The target is a class I glutamine amidotransferase from Streptococcus.

Target sequence: MERKKTIESDDYNLVRDEFELALLKEALRQNKPIMAICRGVQLVNVAFGGTLNQEIDGHWQGLPFGTSHSIETVEGSVVAKLFGKESQVNSVHRQSIKDLAPNFRVTAIDPRDQTIEAIESIDEHRIIGLQWHPEFLVNEEDGNLELFEYLLNEL

Starting minibinder: QRPGRYWTPEEDVAFIRRSYRALRRIIRRLLRENGLPADEETLANYLGISDAGFEQFLARLDAAIAQ

The two are predicted to dock like this:
Amino acid sequence: MERKKTIESDDYNLVRDEFELALLKEALRQNKPIMAICRGVQLVNVAFGGTLNQEIDGHWQGLPFGTSHSIETVEGSVVAKLFGKESQVNSVHRQSIKDLAPNFRVTAIDPRDQTIEAIESIDEHRIIGLQWHPEFLVNEEDGNLELFEYLLNEL
Amino acid sequence: QRPGRYWTPEEDVAFIRRSYRALRRIIRRLLRENGLPADEETLANYLGISDAGFEQFLARLDAAIAQ
């Protein structure tokens, strides 16, 4: 559940989780499309009944500038349309999706360790989730800017 | 864990702010490129929070760190 145990305050994690959950609940109440990023995709998964791996290796590059590993996308998914079969992403996370909530499907993985890197809803919700930080990669001419265009156009 | 260091809570707050500002800049850019209003109400609608609301959130995080 918690993104990081190395943050020194349980109150910090509680405040952050409360806030992010409140944003999610309000977006759902308004029937808005949702793009969940990094910790957000983990929260969305848990909110719909999934679980997390609490500590994983190989997904902490430090600063989010530049890329550190590949993803392989699932044919037919939004991510595959925007990024192609394979792309490079950044990584600054220590947790990952373990059991995916039943209303989502996996749309990208890290082929090194099968970490889930993208999901999308398969029910009436309009949710896409990404484990990387596309906001720091929009000038890389890969698919990251197009993700944001997708959000604006496919509302 | 890998050999890099994990962030302190203060560094995490700074990262959250940097991410928010990047997202805000991207959405504003795309709204302008599409000839749409890029005012504060429209940005808040896409981001899910107003600029004032975000600053209040960060203030709560800072208060939690200070404990």

All structures and effects on binding described here are computed rather than measured, and they may be mistaken.

## Candidate 1: I49→V

Predicted affinity is essentially unchanged by I49→V. In a binder loop, I49 rests against target F19, and the smaller valine keeps that contact. Elsewhere, binder F57 gains target V15 and binder P9 loses target E8. Either branched side chain seems adequate, and the starting design remains the incumbent.

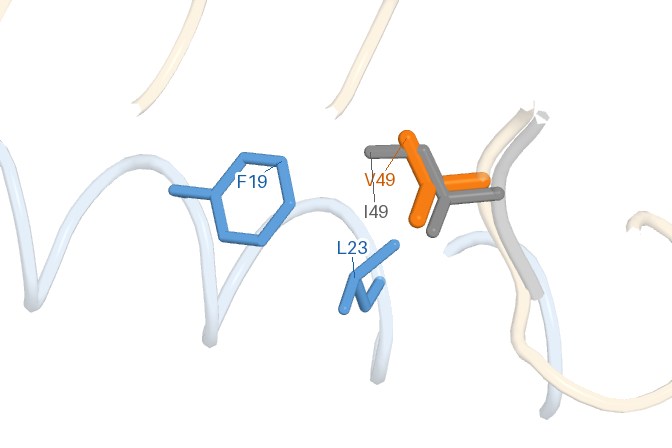
I49→V beside target F19 and L23, with the old side chain gray, the new one orange and target residues blue. The close-ups each come from a single predicted structure, whose polar contacts are dashed; some don't hold up in repeat predictions, and the text doesn't count them.

## Candidate 2: R29→K

R29→K leaves predicted affinity about level and is not kept. On helix 1, R29 only grazes target N139 and L145, while lysine makes no lasting contact. The charge is preserved, and there appears to be little packing to lose.

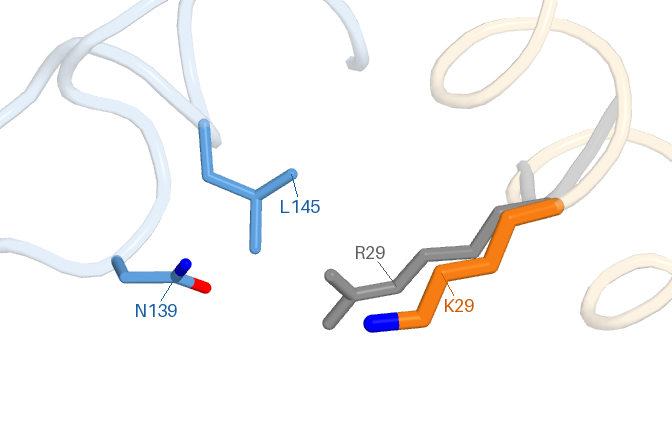
R29→K with target N139 and L145.

## Candidate 3: R2→L + F57→L

With R2→L + F57→L, predicted affinity holds steady. Binder loop residue R2 brushes target W60 and G62, whereas leucine finds no regular partner. On helix 3, F57 lies against target R16 and F19, and L57 keeps only F19. The aromatic ring seems dispensable in this pairing, but neither mutation is adopted.

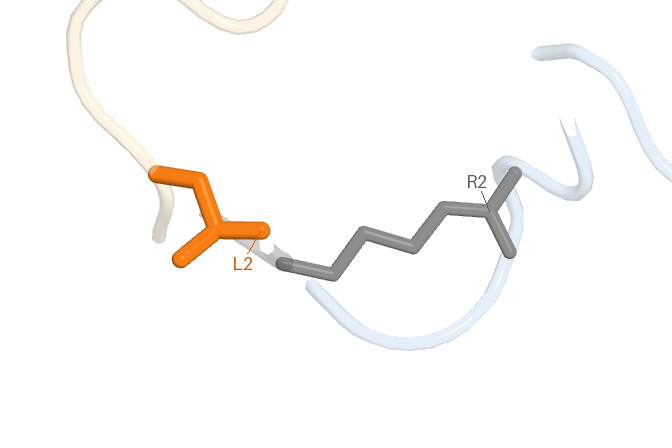
R2→L, with the old binder overlaid on the new pose and no target residue near enough to draw.

## Candidate 4: L61→F

Predicted affinity decreases with L61→F, so the incumbent stands. L61 on helix 3 fits among target Y12, V15 and R16. The mutant cannot be placed reliably on the target, leaving its contacts unknown. A rigid ring may be too bulky for the space leucine occupies.

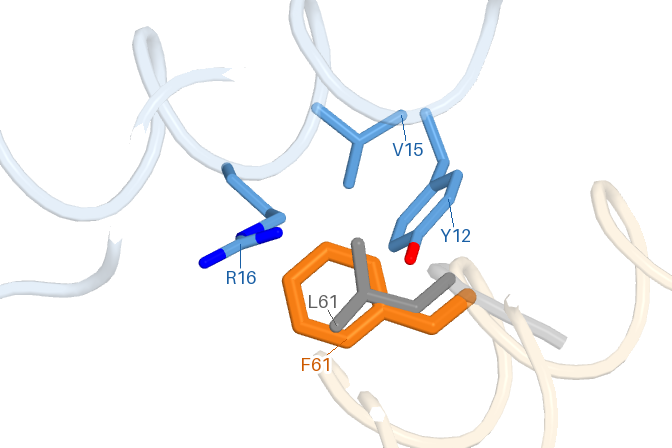
L61→F among target Y12, V15 and R16.

## Candidate 5: Q1→E + L61→I

Q1→E + L61→I decreases predicted affinity and is dropped. Binder Q1 has no stable contact, L61 meets target Y12, V15 and R16, and the mutant's binding arrangement is uncertain. Isoleucine branches closer to the backbone and may fit that patch poorly, though the new terminal charge could also contribute.

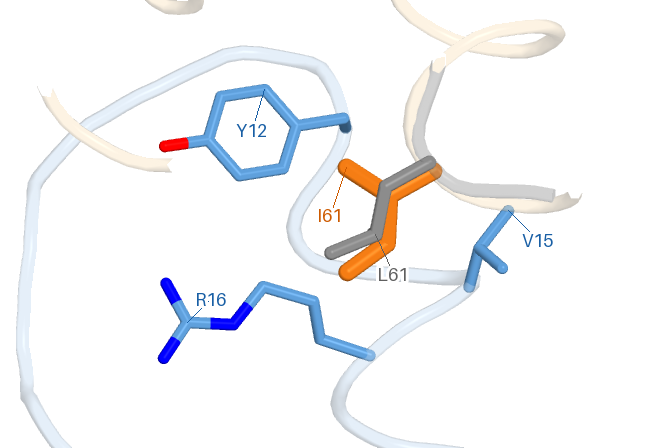
L61→I among target Y12, V15 and R16.

## Candidate 6: Y46→M

Y46→M makes no appreciable difference to predicted affinity. Y46 on helix 2 leans on target L152. Methionine keeps this contact and also reaches target L155, while binder P9 loses target E8. A flexible nonpolar chain apparently serves about as well as the ring, and Y46 stays.

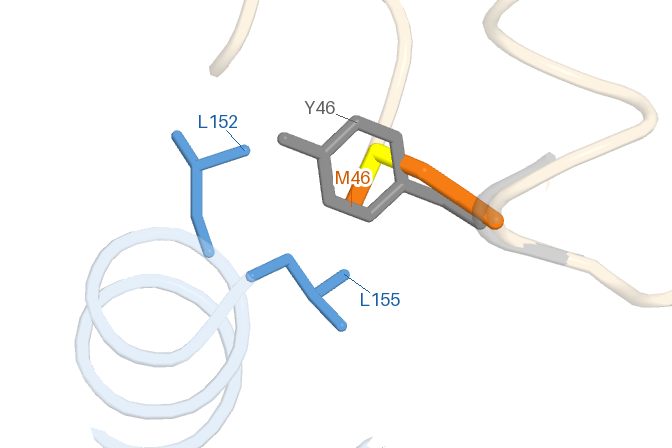
Y46→M beside target L152 and L155.

## Candidate 7: R2→H + L31→Q

For R2→H + L31→Q, predicted affinity decreases, and the incumbent is retained. Binder R2 only skims target W60 and G62, while L31 on helix 1 sits against target L152. No dependable complex emerges for the mutant. Putting a polar amide at a hydrophobic contact is a plausible cause, although the mutations are not separated.

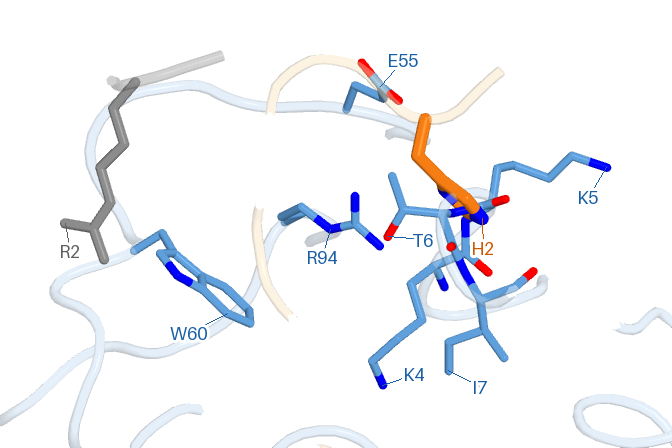
R2→H overlaid on the earlier pose, with target K4, K5, T6, I7, E55, W60 and R94.

## Candidate 8: I26→K + R60→I

I26→K + R60→I brings a large decrease in predicted affinity and is discarded. I26 on helix 1 nestles against target E135, V138 and F148. R60 on helix 3 touches target V15 and forms a salt bridge with target E18. The mutant has no trustworthy placement. Burying a charge in a largely nonpolar patch could be costly, as could losing the salt bridge.

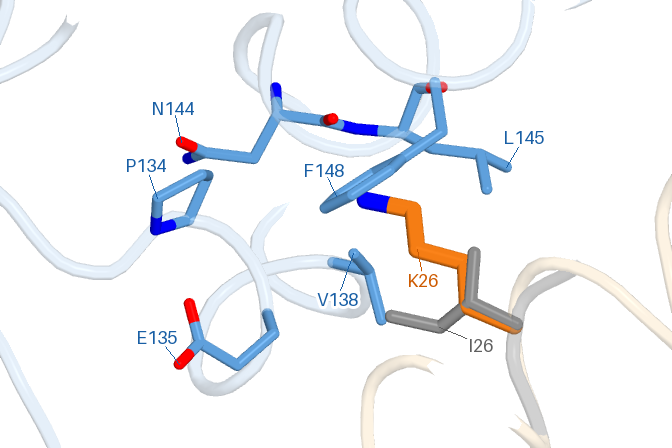
I26→K overlaid on the earlier pose, with target P134, E135, V138, N144, L145 and F148.

## Candidate 9: L23→M

Predicted affinity increases with L23→M, and this candidate becomes the incumbent. Both side chains at this helix 1 position contact target E135 and F148, so the partners alone do not explain the gain. Unbranched methionine may settle between them more easily. Elsewhere, binder P9 loses target E8, and binder E33 no longer sits close to target E149, possibly easing repulsion between the acids.

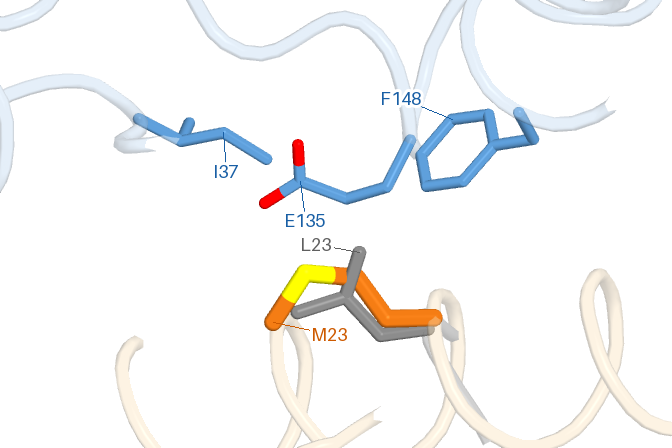
Binder L23→M with target I37, E135 and F148.

## Candidate 10: A64→I

After A64→I, predicted affinity is about the same. In the incumbent, A64 on helix 3 touches target D11, and isoleucine extends to target Y12 and V15 as well. The wider contact brings no evident benefit, so alanine stays.

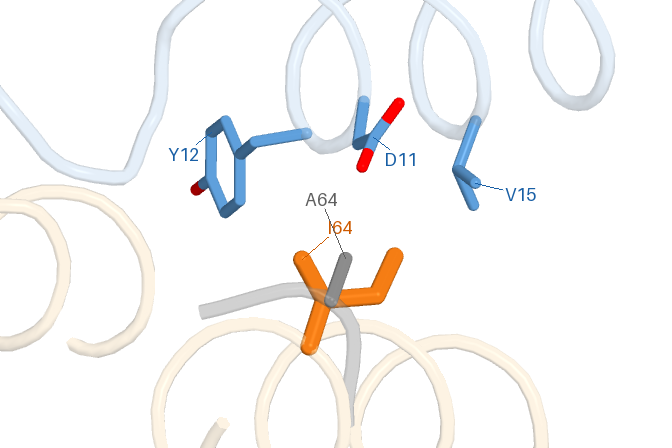
A64→I with target D11, Y12 and V15.

## Candidate 11: W7→F + N34→R

W7→F + N34→R increases predicted affinity, and both mutations join M23 in the incumbent. Binder loop residue W7 lies against target W60; phenylalanine keeps that partner and adds target V92. On helix 1, N34 has no persistent contact, whereas arginine reaches target L152 and hydrogen-bonds to target N153. A better-fitting ring, a longer polar side chain or both could account for the gain.

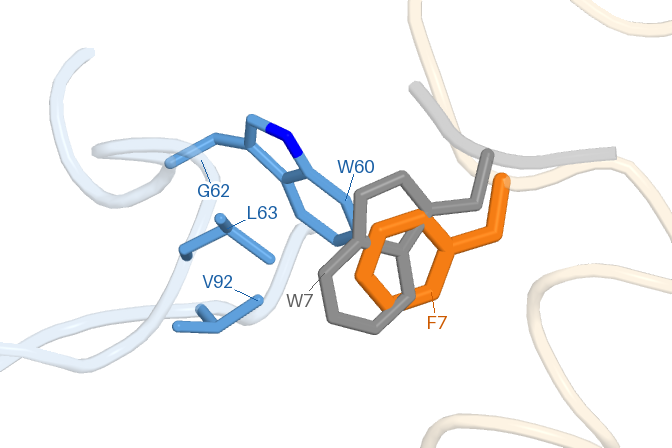
W7→F with target W60, G62, L63 and V92.

## Candidate 12: F7→Y + D12→Y

Predicted affinity decreases sharply with F7→Y + D12→Y, and neither is kept. Binder Y7 retains target W60 and V92 and adds a hydrogen bond to the backbone of target G62. On helix 1, D12 touches and hydrogen-bonds to target Y12 and forms a salt bridge with target R16. Tyrosine in its place touches both but makes neither polar interaction.

Binder V13 and I16 also lose target Y12 and R16, respectively, although binder F57 gains target V15. Losing the aspartate's interactions and the nearby packing probably outweighs the additions.

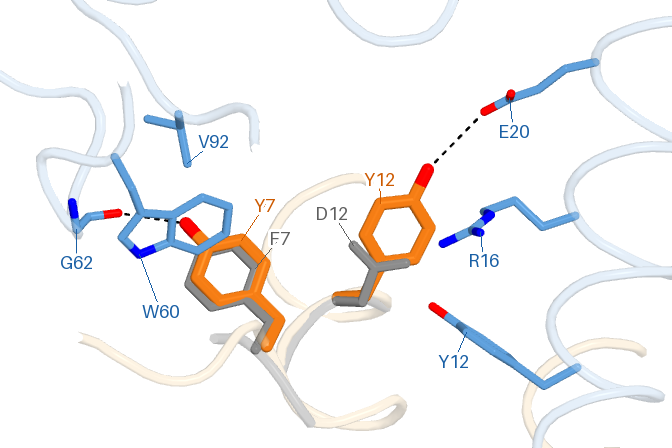
F7→Y + D12→Y with target Y12, R16, E20, W60, G62 and V92.

## Candidate 13: D12→N + Y46→L

D12→N + Y46→L decreases predicted affinity, leaving the incumbent in place. Binder N12 still hydrogen-bonds to target Y12, but its packing shifts to target I7 and the salt bridge to target R16 disappears. Binder L46 keeps target L152, while binder L31 loses it and binder V13 loses target Y12. The result again suggests that the charge of D12 matters, though Y46→L may share responsibility.

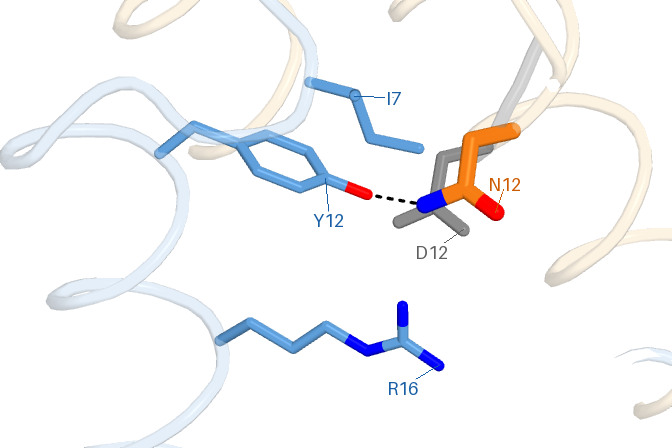
D12→N with target I7, Y12 and R16.

## Candidate 14: S19→A + R60→E

Predicted affinity hardly moves with S19→A + R60→E, which is not adopted. S19 on helix 1 hydrogen-bonds to target E135 and touches target F136; alanine touches both without the bond. Binder R60 contacts only target V15 in this incumbent, and glutamate scarcely reaches it. Binder Q1 gains target S68, and binder A22 loses target F136. Neither the hydroxyl nor the positive charge appears essential, unless their effects cancel.

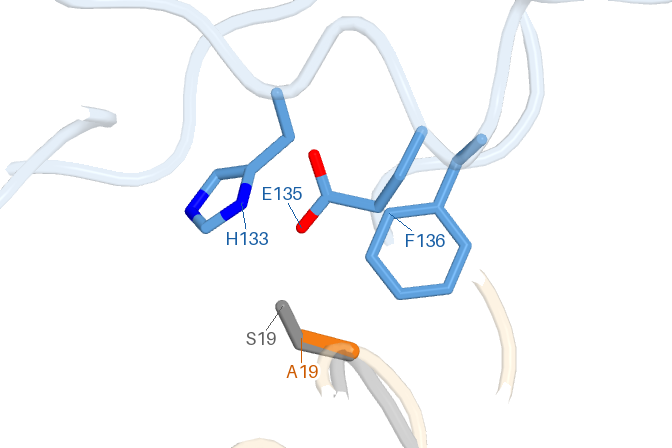
S19→A with target H133, E135 and F136.

## Candidate 15: R18→Y + L31→F

R18→Y + L31→F roughly matches the incumbent in predicted affinity and is set aside. On helix 1, R18 lies along target F65 and F136, while tyrosine keeps only F136. Binder F31 contacts target L152 as leucine does, consistent with a preference for nonpolar side chains there. Binder L30 loses target L145 and binder N45 loses a hydrogen bond to target K32, with no clear net cost.

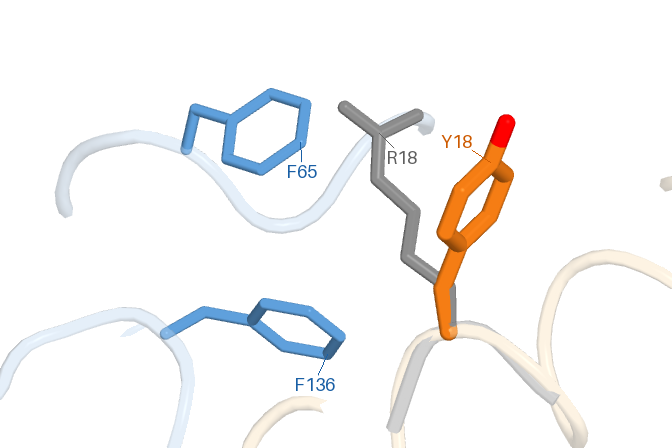
R18→Y with target F65 and F136.

## Candidate 16: R34→A

R34→A produces no real change in predicted affinity, so R34 stays. Alanine gives up both the contact with target L152 and the hydrogen bond to target N153, suggesting that they contribute little. That makes W7→F the likelier source of the gain in candidate 11, although it is not tested alone.

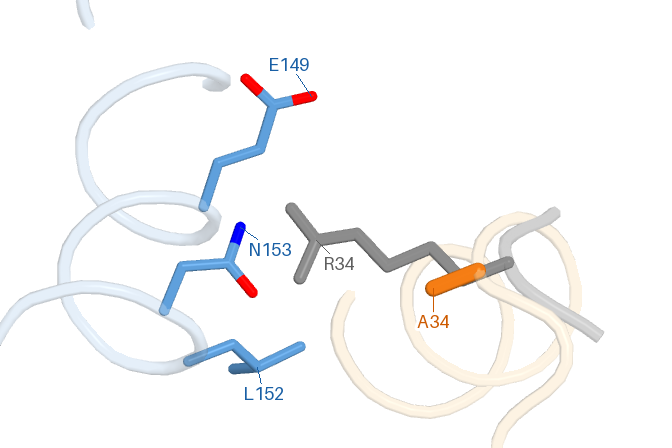
R34→A with target E149, L152 and N153.

## Candidate 17: G4→R + M23→K

With G4→R + M23→K, predicted affinity increases, and both mutations are carried forward. Binder loop position 4 has no sustained target contact before or after. On helix 1, K23 lies against target E135 and F148, as methionine does. Lysine's hydrocarbon stem may preserve the packing while its charge complements E135, but no salt bridge is seen. The contacts do not establish which mutation helps.

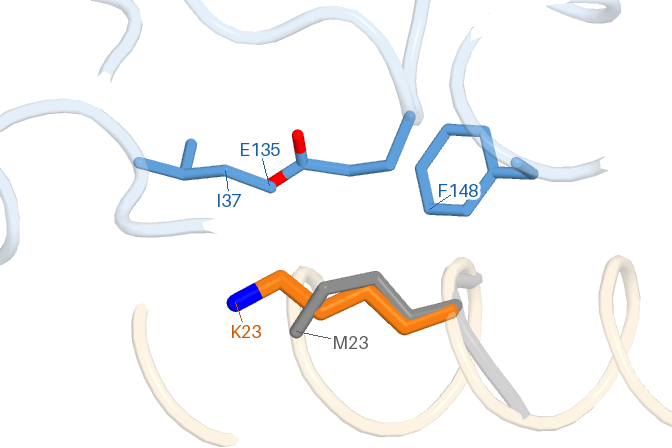
M23→K with target I37, E135 and F148.

## The resulting design

Candidate 17 is the best overall. It carries G4→R + W7→F + L23→K + N34→R, and its predicted affinity shows a large increase over the start, with a confidently modelled interface.

Final minibinder: QRPRRYFTPEEDVAFIRRSYRAKRRIIRRLLRERGLPADEETLANYLGISDAGFEQFLARLDAAIAQ

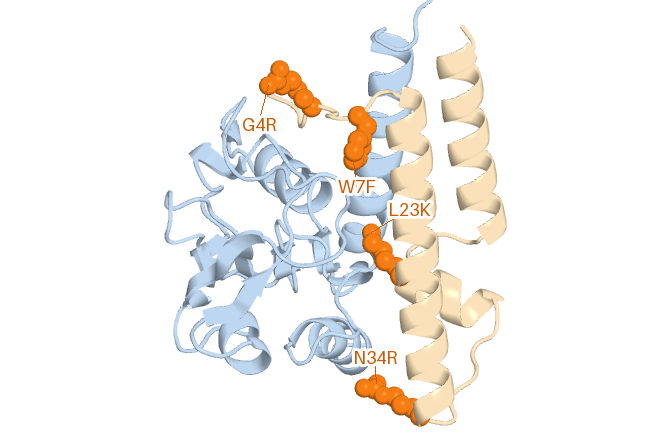
The final complex, with the target pale blue, the binder pale orange and side chains that differ from the start as orange spheres.

## What the predictions favor

Binder helix 1 carries most of the modelled interface. At position 12, the predictions favor aspartate, which engages target Y12 and R16. Both candidates that replace it lose predicted affinity, though each has a second mutation. Binder F15, R18, S19 and A22 gather around target F136. Further along, nonpolar I26, I27, L30 and L31 cover the target patch formed by V138, L145, F148 and L152. Of these, F15, A22, I27 and L30 are never mutated, so their roles rest on contacts alone.

At binder position 23, beside target E135 and F148, a long, flexible side chain is favored: methionine on its own, or lysine together with R4. Position 7 appears to suit phenylalanine against target W60. On helix 3, leucine is the preferred fit at 61, among target Y12, V15 and R16. Binder positions 46, 49, 57 and 64 each tolerate another nonpolar side chain without clear gain.

The predictions argue against removing the acid at binder position 12 or enlarging L61. Less certainly, because the mutations come in pairs, they also disfavor isoleucine at 61, a charge at 26 and a polar amide at 31.